# A nanobody against a HicB family antitoxin

The nanobody studied here covers a largely helical surface of a HicB family antitoxin from Microbacterium sp., where hydrophobic side chains lie among acidic ones and a short loop links the helices. All structures and effects come from computation, and none has been measured in the laboratory.

Target sequence: MLVRVPIDHHNLYERKAEELGIPLGSWVTMQLAELYDLPIPEYIHEELAAAEQRRRADESRQELPMPRTA

Starting nanobody: QVQLQESGGGLVQAGDSLRLSCTTSGSTYSVNATGWFRQAPGEEREFGASINILGRTNYADSVKGRFTISRDNAKNTVYLQMNSLKAEDTAVYYCAAGSRLTGTRIERYQYWGQGTQVTVSS

The predicted pose of the binder on its target:
């Protein structure tokens, strides 16, 4: 499915999807699933799980800067 | 499997506040909504409040304006802040989790905690 939206709406949608760490299409799918009371597709659960793993890995790197003499 | 643990219940006076906590563990990536239900003695378990992974909240009319549901994803914890408590809020409060984003109906929740007692004396 291909849709046209105003650019400022598209920019908001992209930011919302980025906050969850999932593709824009997946974010839109979740909005419509909520609106029409549909189950969440399994691939979106996989995308959400992967996004959480990336967030935790990024936090670990930021929490582990070690002092160095070099 | 998903496990839910409630905490924060107790005995308080009318007008007091309490905050309930619900910590989720196990295979939590399939949990898309978390809610609080309550059951007074001799009554059916009824919806109180819910929050989903999109941040949308829902409240029963009887608690709207007094209760606030929130989520801390880093702690896998959902909170229910209960203000201006009344005697009719006395119930066992159950945390529940489900795979649908819409979450006011009890049938949408597949996983349940053991419940925590909230007693409001007048």
């Amino acid at each position: 499915m291909l849709v046209r939206v105003p650019i400022d709406h598209h920019n908001l949608y992209e930011r919302k999807a980025e906050e969850l760490g999932i593709p824009l299409g997946s974010w839109v799918t979740m909005q419509l699933a909520e609106l029409y009371d549909l189950p969440i597709p399994e691939y979106i659960h996989e995308e959400l799980a992967a996004a959480e793993q990336r967030r935790r890995a990024d936090e670990s790197r930021q929490e582990l800067p070690m002092p160095r003499t070099a | 499997q998903v496990q839910l643990q409630e905490s924060g219940g107790g005995l308080v006076q009318a007008g007091d506040s309490l905050r309930l906590s619900c910590t989720t563990s196990g295979s939590t990536y399939s949990v898309n909504a978390t809610g609080w239900f309550r059951q007074a003695p001799g009554e059916e378990r009824e919806f109180g409040a819910s929050i989903n992974i999109l941040g949308r909240t829902n409240y029963a009319d009887s608690v709207k304006g007094r209760f606030t549901i929130s989520r801390d994803n880093a702690k896998n914890t959902v909170y229910l802040q209960m203000n201006s408590l009344k005697a009719e809020d006395t119930a066992v409060y159950y945390c529940a989790a489900g795979s649908r984003l819409t979450g006011t109906r009890i049938e949408r929740y597949q996983y349940w905690g053991q419940g925590t007692q909230v007693t409001v004396s007048s």

Residues are numbered sequentially along each chain, not by an antibody scheme. Initially, the nanobody's CDR1 meets the target's His45 and Ala49, and CDR2 covers the target helix carrying Met30, Gln31 and Glu34. CDR3 reaches that helix and the target loop from Asp37 to Ile40. Every mutation is in the nanobody, and each trial is compared with the working design, the best found up to that point.

## Ser30 to Gly

Ser30, in CDR1, has no stable contact with the target. Replacing it with Gly is predicted to boost binding, and Gly30 enters the working design. The glycine only grazes the target's His45, but neighbouring Tyr29 gains a hydrogen bond to the target's Glu42 and packing against Glu46. Glycine's backbone freedom may let the tyrosine settle against this helix.

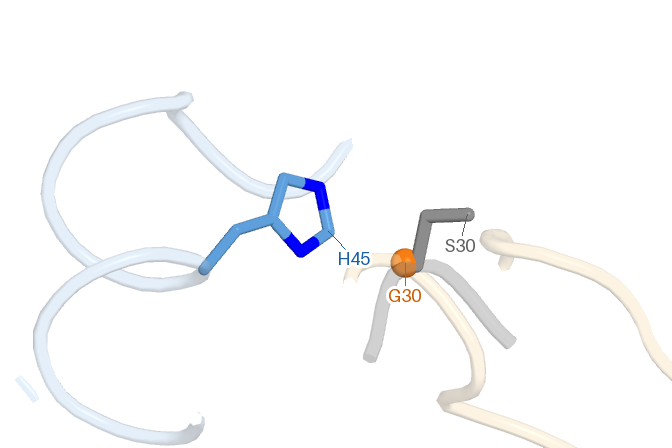
Ser30 to Gly near the target's His45, with the old side chain in gray, the new residue in orange and target residues in blue. The close-ups each come from a single predicted structure, whose polar contacts are dashed; the text counts only contacts that most of the models share.

## Leu101 to Val

This trial shortens Leu101, a CDR3 residue resting against the target's Met30, Glu34 and Ile40, to Val. The predicted effect is strongly negative, and Leu stays. No reliable binding pose emerges. Valine may lack the reach to fill this space in the present design.

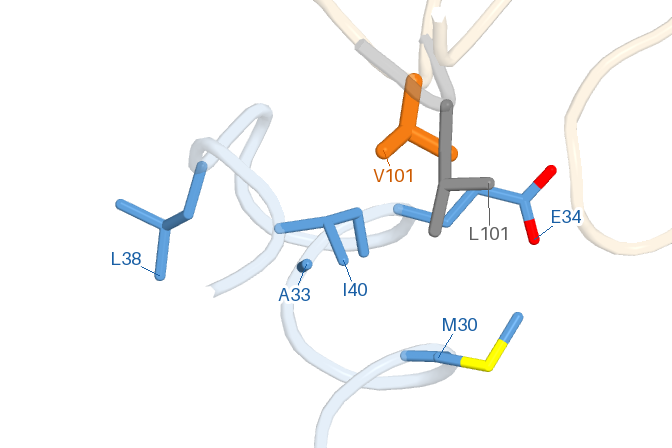
Leu101 to Val beside the target's Met30, Glu34 and Ile40.

## Arg100 to Ile and Arg108 to Asn

Both of these CDR3 arginines form salt bridges with the target's Asp37. Arg100 also hydrogen-bonds to that residue's backbone and lies against Leu38 and Pro39. With Ile at 100 and Asn at 108, the variant scores far below the working design and is dropped. It cannot be placed confidently on the target. Losing the positive charge around Asp37 is a likely cause, though the two mutations cannot be judged separately.

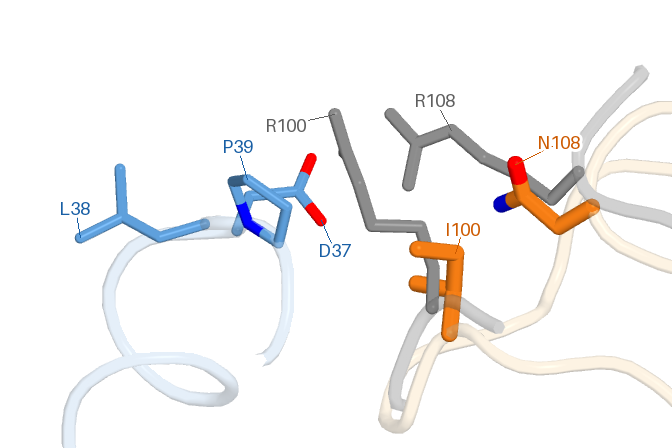
Arg100 to Ile and Arg108 to Asn at the target's Asp37, Leu38 and Pro39.

## Asn32 to Met and Leu101 to Gly

Asn32 in CDR1, hydrogen-bonded to the target's His45, becomes Met, while Leu101 gives up the side chain that touches the target's Met30, Glu34 and Ile40. The pair is expected to hurt binding and is not kept. Met32 lies against the target's Ile40, His45 and Leu48, but Gly101 merely brushes Glu34. The pose shifts, and Tyr29 leaves the target's Glu46. The space vacated at 101 may cost more than methionine supplies.

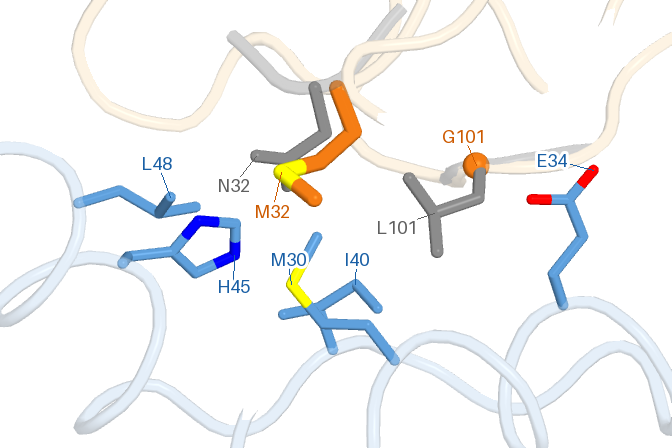
Asn32 to Met and Leu101 to Gly with the target's Met30, Glu34, Ile40, His45 and Leu48.

## Asn32 to Tyr

Here Asn32, the hydrogen-bond partner of the target's His45, is changed alone, to Tyr. Predicted binding is essentially unchanged, so Asn remains. Tyr32 still bonds to His45 and packs against it and the target's Ile40 and Leu48, while Tyr29 loses its contact with Glu46. Gain and loss may roughly cancel.

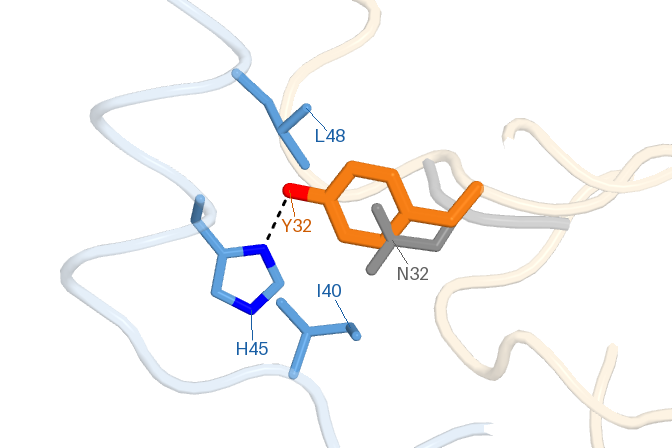
Asn32 to Tyr among the target's Ile40, His45 and Leu48.

## Tyr29 to Ser and Arg100 to Phe

Tyr29, which bonds to the target's Glu42 and rests on His45 and Glu46, becomes Ser. Arg100, paired with the target's Asp37, becomes Phe. Together they are predicted to diminish binding, and neither is retained. Ser29 hardly reaches the target's His45. Phe100 covers the target's Asp37, Leu38 and Pro39 without arginine's polar bonds, and the nanobody's Leu54 slips off Glu34. Either mutation could account for the decline.

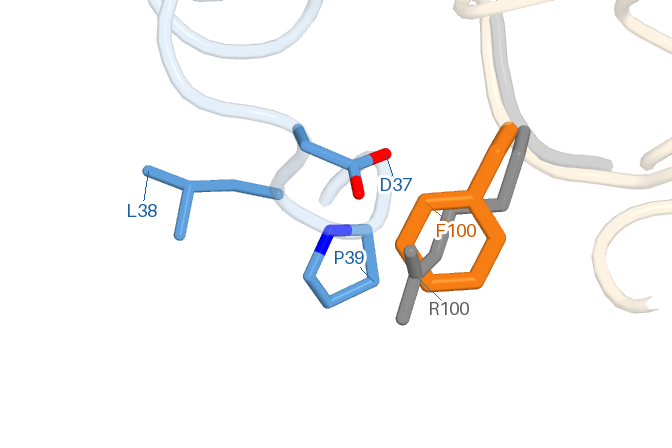
Arg100 to Phe against the target's Asp37, Leu38 and Pro39.

## Ile53 to Ser and Arg56 to Ile

In CDR2, Ile53 touches the target's Met30 and Leu48, while the nanobody's Arg56 hydrogen-bonds to the target's Gln31 and forms a salt bridge with Glu34. Changing them to Ser and Ile, respectively, has a large negative predicted effect, and both are discarded. No dependable pose is found. The exchange puts a polar group by hydrophobic residues and a hydrophobic group by an acid, and either mismatch may be responsible.

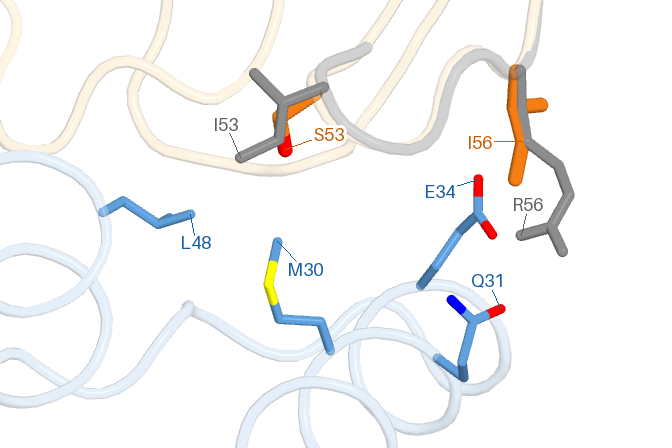
Ile53 to Ser and Arg56 to Ile, overlaid on the earlier design's pose, with the target's Met30, Gln31, Glu34 and Leu48.

## Leu54 to Ile

Leu54 in CDR2, which lies across the target's Met30, Gln31 and Glu34, is replaced by its isomer Ile. The variant scores far below the working design, which keeps Leu. Its placement on the target is uncertain, so contacts offer no explanation. Isoleucine branches closer to the backbone, which may be awkward in this version of the interface.

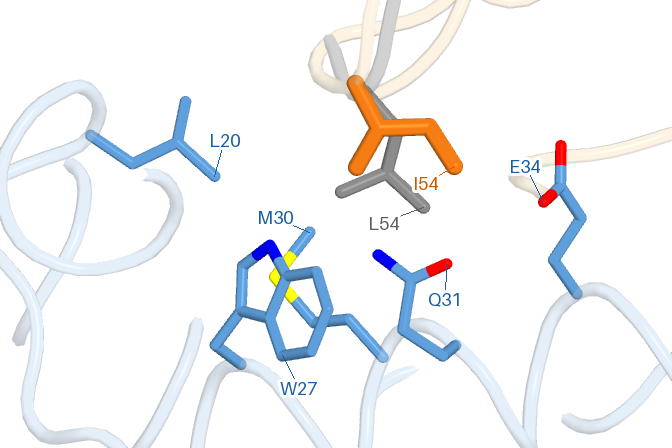
Leu54 to Ile, overlaid on the earlier design's pose, near the target's Met30, Gln31 and Glu34.

## Asn32 to Leu and Leu101 to Val

Asn32, bonded to the target's His45, becomes Leu, and Leu101, lying on the target's Met30, Glu34 and Ile40, becomes Val. This combination is predicted to boost binding greatly, and both mutations join the working design.

Leu32 rests on the target's Ile40 and His45, while Val101 touches only Glu34. The nanobody's Thr102 gains packing against the target's Asp37, and Leu54 loses it against Glu34. Since Val101 alone scored so poorly, Leu32 makes the difference between those two variants, perhaps by covering Ile40 where valine no longer does. Whether valine adds anything of its own is unknown.

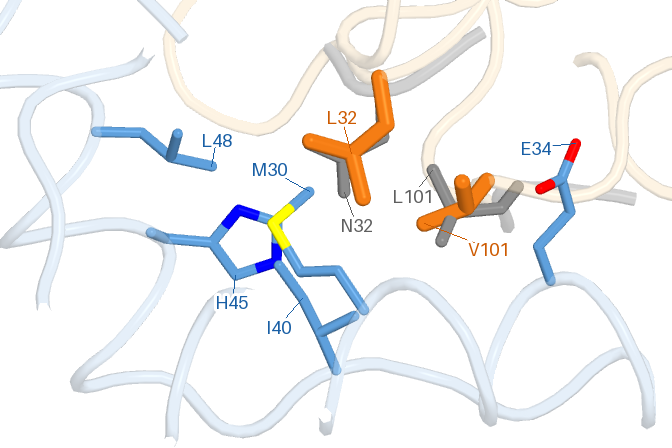
Asn32 to Leu and Leu101 to Val around the target's Met30, Glu34, Ile40, His45 and Leu48.

## Arg100 to Asp

Arg100, which holds the target's Asp37 and lies along Leu38 and Pro39, is changed to Asp. This is expected to hurt binding severely and is not adopted. Asp100 sits close to the like charge of Asp37, and the pose moves. Val101 reaches the target's Ile40, but Arg108 loses its salt bridge, and Thr102 loses both its contact with Asp37 and its hydrogen bond to the Glu34 backbone. Repulsion probably displaces CDR3.

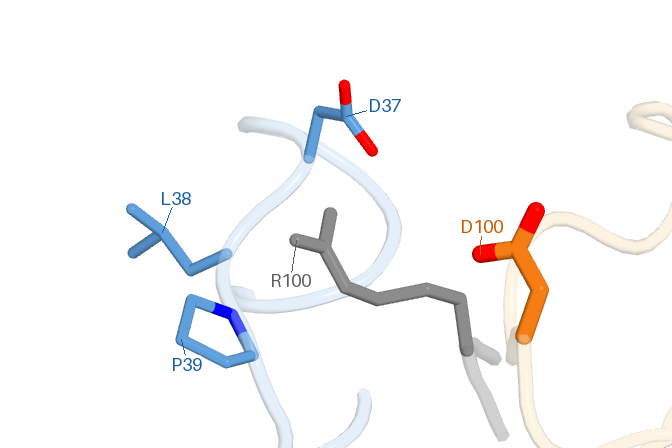
Arg100 to Asp beside the target's Asp37, Leu38 and Pro39.

## Leu54 to Ile and Val101 to Tyr

Leu54, now touching the target's Met30 and Gln31, becomes Ile, and Val101, on the target's Glu34, becomes Tyr. The predicted effect is strongly negative, leaving the working design as it was. No credible pose is obtained. Tyrosine may be too bulky here, but Ile54 has already scored poorly alone, so the cause is unresolved.

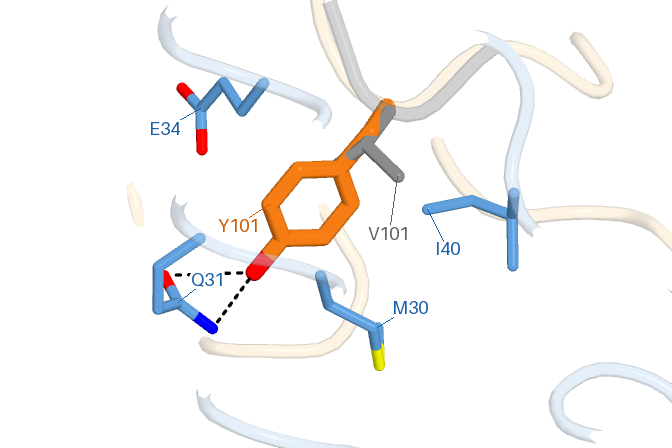
Val101 to Tyr near the target's Met30, Gln31, Glu34 and Ile40.

## Val101 to His

Val101, in contact with the target's Glu34, is next replaced by His alone. The variant scores far below the working design, and Val is retained. His101 hydrogen-bonds to the backbone of the target's Met30 and Glu34 and presses against Ala33 and Glu34. However, Arg100 leaves the target's Leu38, and Thr102 trades its Glu34 backbone bond and Asp37 packing for a hydrogen bond to Asp37. The new bonds may not repay the cost of burying a polar ring and disturbing its neighbours.

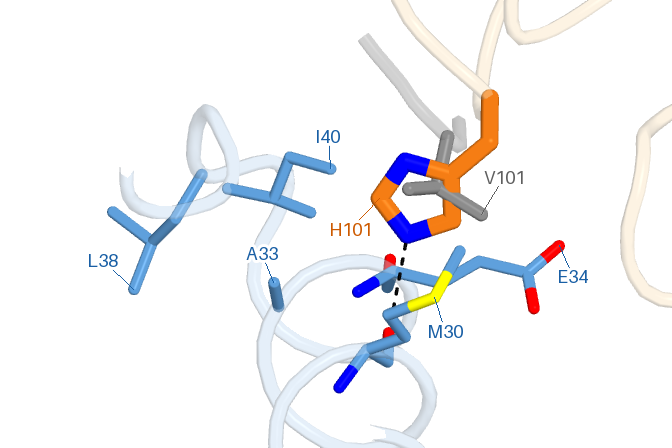
Val101 to His with the target's Met30, Ala33, Glu34, Leu38 and Ile40.

## Arg108 to Asp

Arg108, salt-bridged to the target's Asp37, is mutated to Asp. The reversal is predicted to diminish binding and is set aside. Asp108 makes no lasting target contact, and Arg100 loses the target's Leu38. Ile53, Leu54 and Val101 gain packing on the target's Leu20, Glu34 and Ala33, respectively, apparently without offsetting the lost charge pair. The penalty is milder than for Asp100, suggesting that 108 is the more peripheral position.

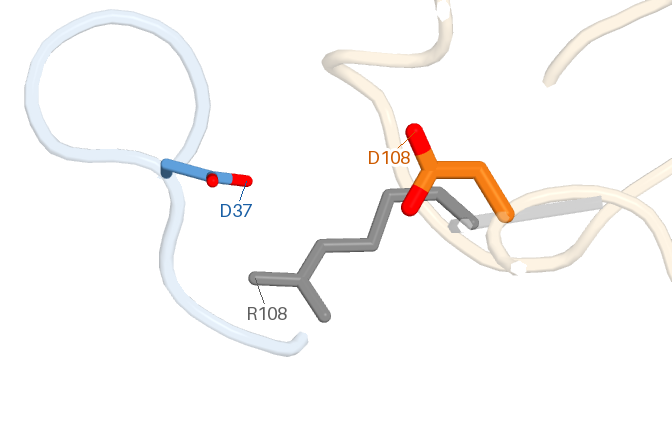
Arg108 to Asp near the target's Asp37.

## Leu54 to Ile and Thr102 to Leu

Leu54, on the target's Met30 and Gln31, becomes Ile. Thr102 in CDR3, which bonds to the backbone of the target's Glu34 and touches Asp37, becomes Leu. The pair is expected to help binding, and both are carried forward. Ile54 contacts only Met30, while Leu102 lies over Glu34 and Asp37, and the nanobody's Arg105 comes to rest on Asp37. Broader CDR3 packing may explain the gain, but neither mutation is isolated in this background. The cost of Ile54 evidently depends on its context or can be offset.

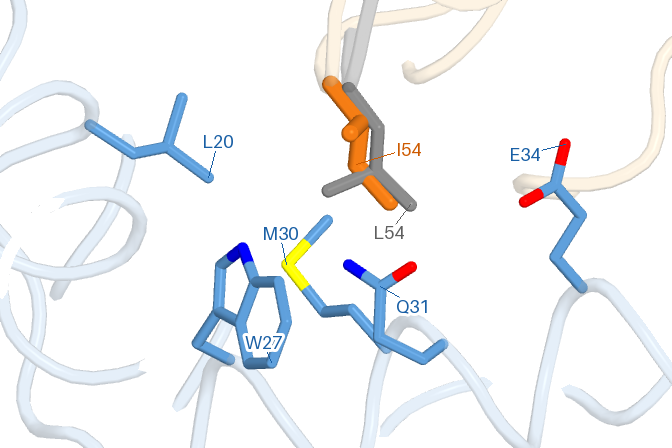
Leu54 to Ile beside the target's Met30, Gln31 and Glu34.

## Arg100 to Leu

Arg100, still bonded to the target's Asp37 and lying against Leu38 and Pro39, is changed to Leu. The predicted effect is large and negative, so Arg stays. The variant has no well-defined pose. Leucine can supply neither the salt bridge nor the backbone hydrogen bond, and in keeping with the other replacements here, hydrophobic bulk seems an inadequate substitute.

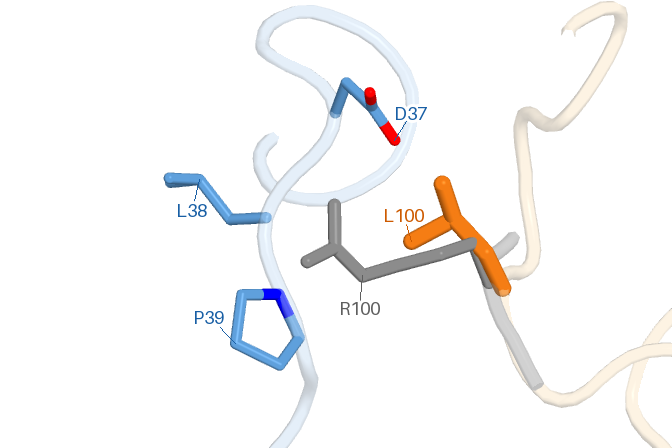
Arg100 to Leu, overlaid on the earlier design's pose, at the target's Asp37, Leu38 and Pro39.

## Leu32 to Ala

Leu32, resting on the target's Ile40 and His45, is trimmed to Ala. The variant scores below the working design and is not kept. Ala32 has no persistent target contact, although Ile54 gains one with the target's Leu20. A methyl group is probably too short to cover the patch that leucine occupies.

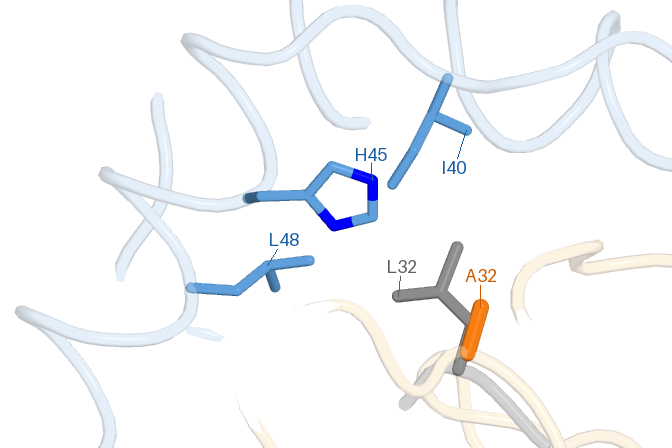
Leu32 to Ala near the target's Ile40, His45 and Leu48.

## The final design

The best design overall carries Gly30, Leu32, Ile54, Val101 and Leu102. It scores far above the starting nanobody, and its interface is predicted with confidence.

Final nanobody: QVQLQESGGGLVQAGDSLRLSCTTSGSTYGVLATGWFRQAPGEEREFGASINIIGRTNYADSVKGRFTISRDNAKNTVYLQMNSLKAEDTAVYYCAAGSRVLGTRIERYQYWGQGTQVTVSS

In this model, Arg105 joins Arg100 and Arg108 in salt bridges to the target's Asp37. The framework residues Asn73 and Asn76 also hydrogen-bond to the target's own Arg56.

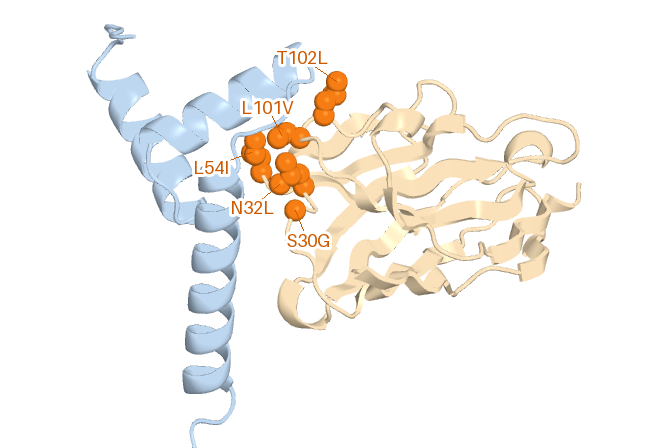
The final complex, with the target in pale blue, the nanobody in pale orange and side chains that differ from the start as orange spheres.

## What this target wants from a binder

The predictions favor positive charge around the target's Asp37, above all Arg at nanobody position 100, supported by Arg108. Every variant lacking either scores lower, and acidic replacements are best avoided.

At the target's Ile40 and His45, they favor a medium-sized hydrophobic side chain, Leu at position 32, over Ala or, when Val occupies 101, Asn. Position 101 suits an aliphatic residue, with Val favored only alongside Leu32, whereas variants carrying Gly, His or Tyr there all score lower. Nearby in CDR1, Gly30 appears to help Tyr29 reach the target's Glu42.

Along the target's Met30 to Glu34, the favored design combines hydrophobic residues at 53, 54 and 102 with the nanobody's Asn52 and Arg56 as polar partners for Glu34, though their individual contributions remain uncertain. Ile54 is favored only in the design that also carries Leu102, so the predictions support transferring these packing mutations in their tested combinations.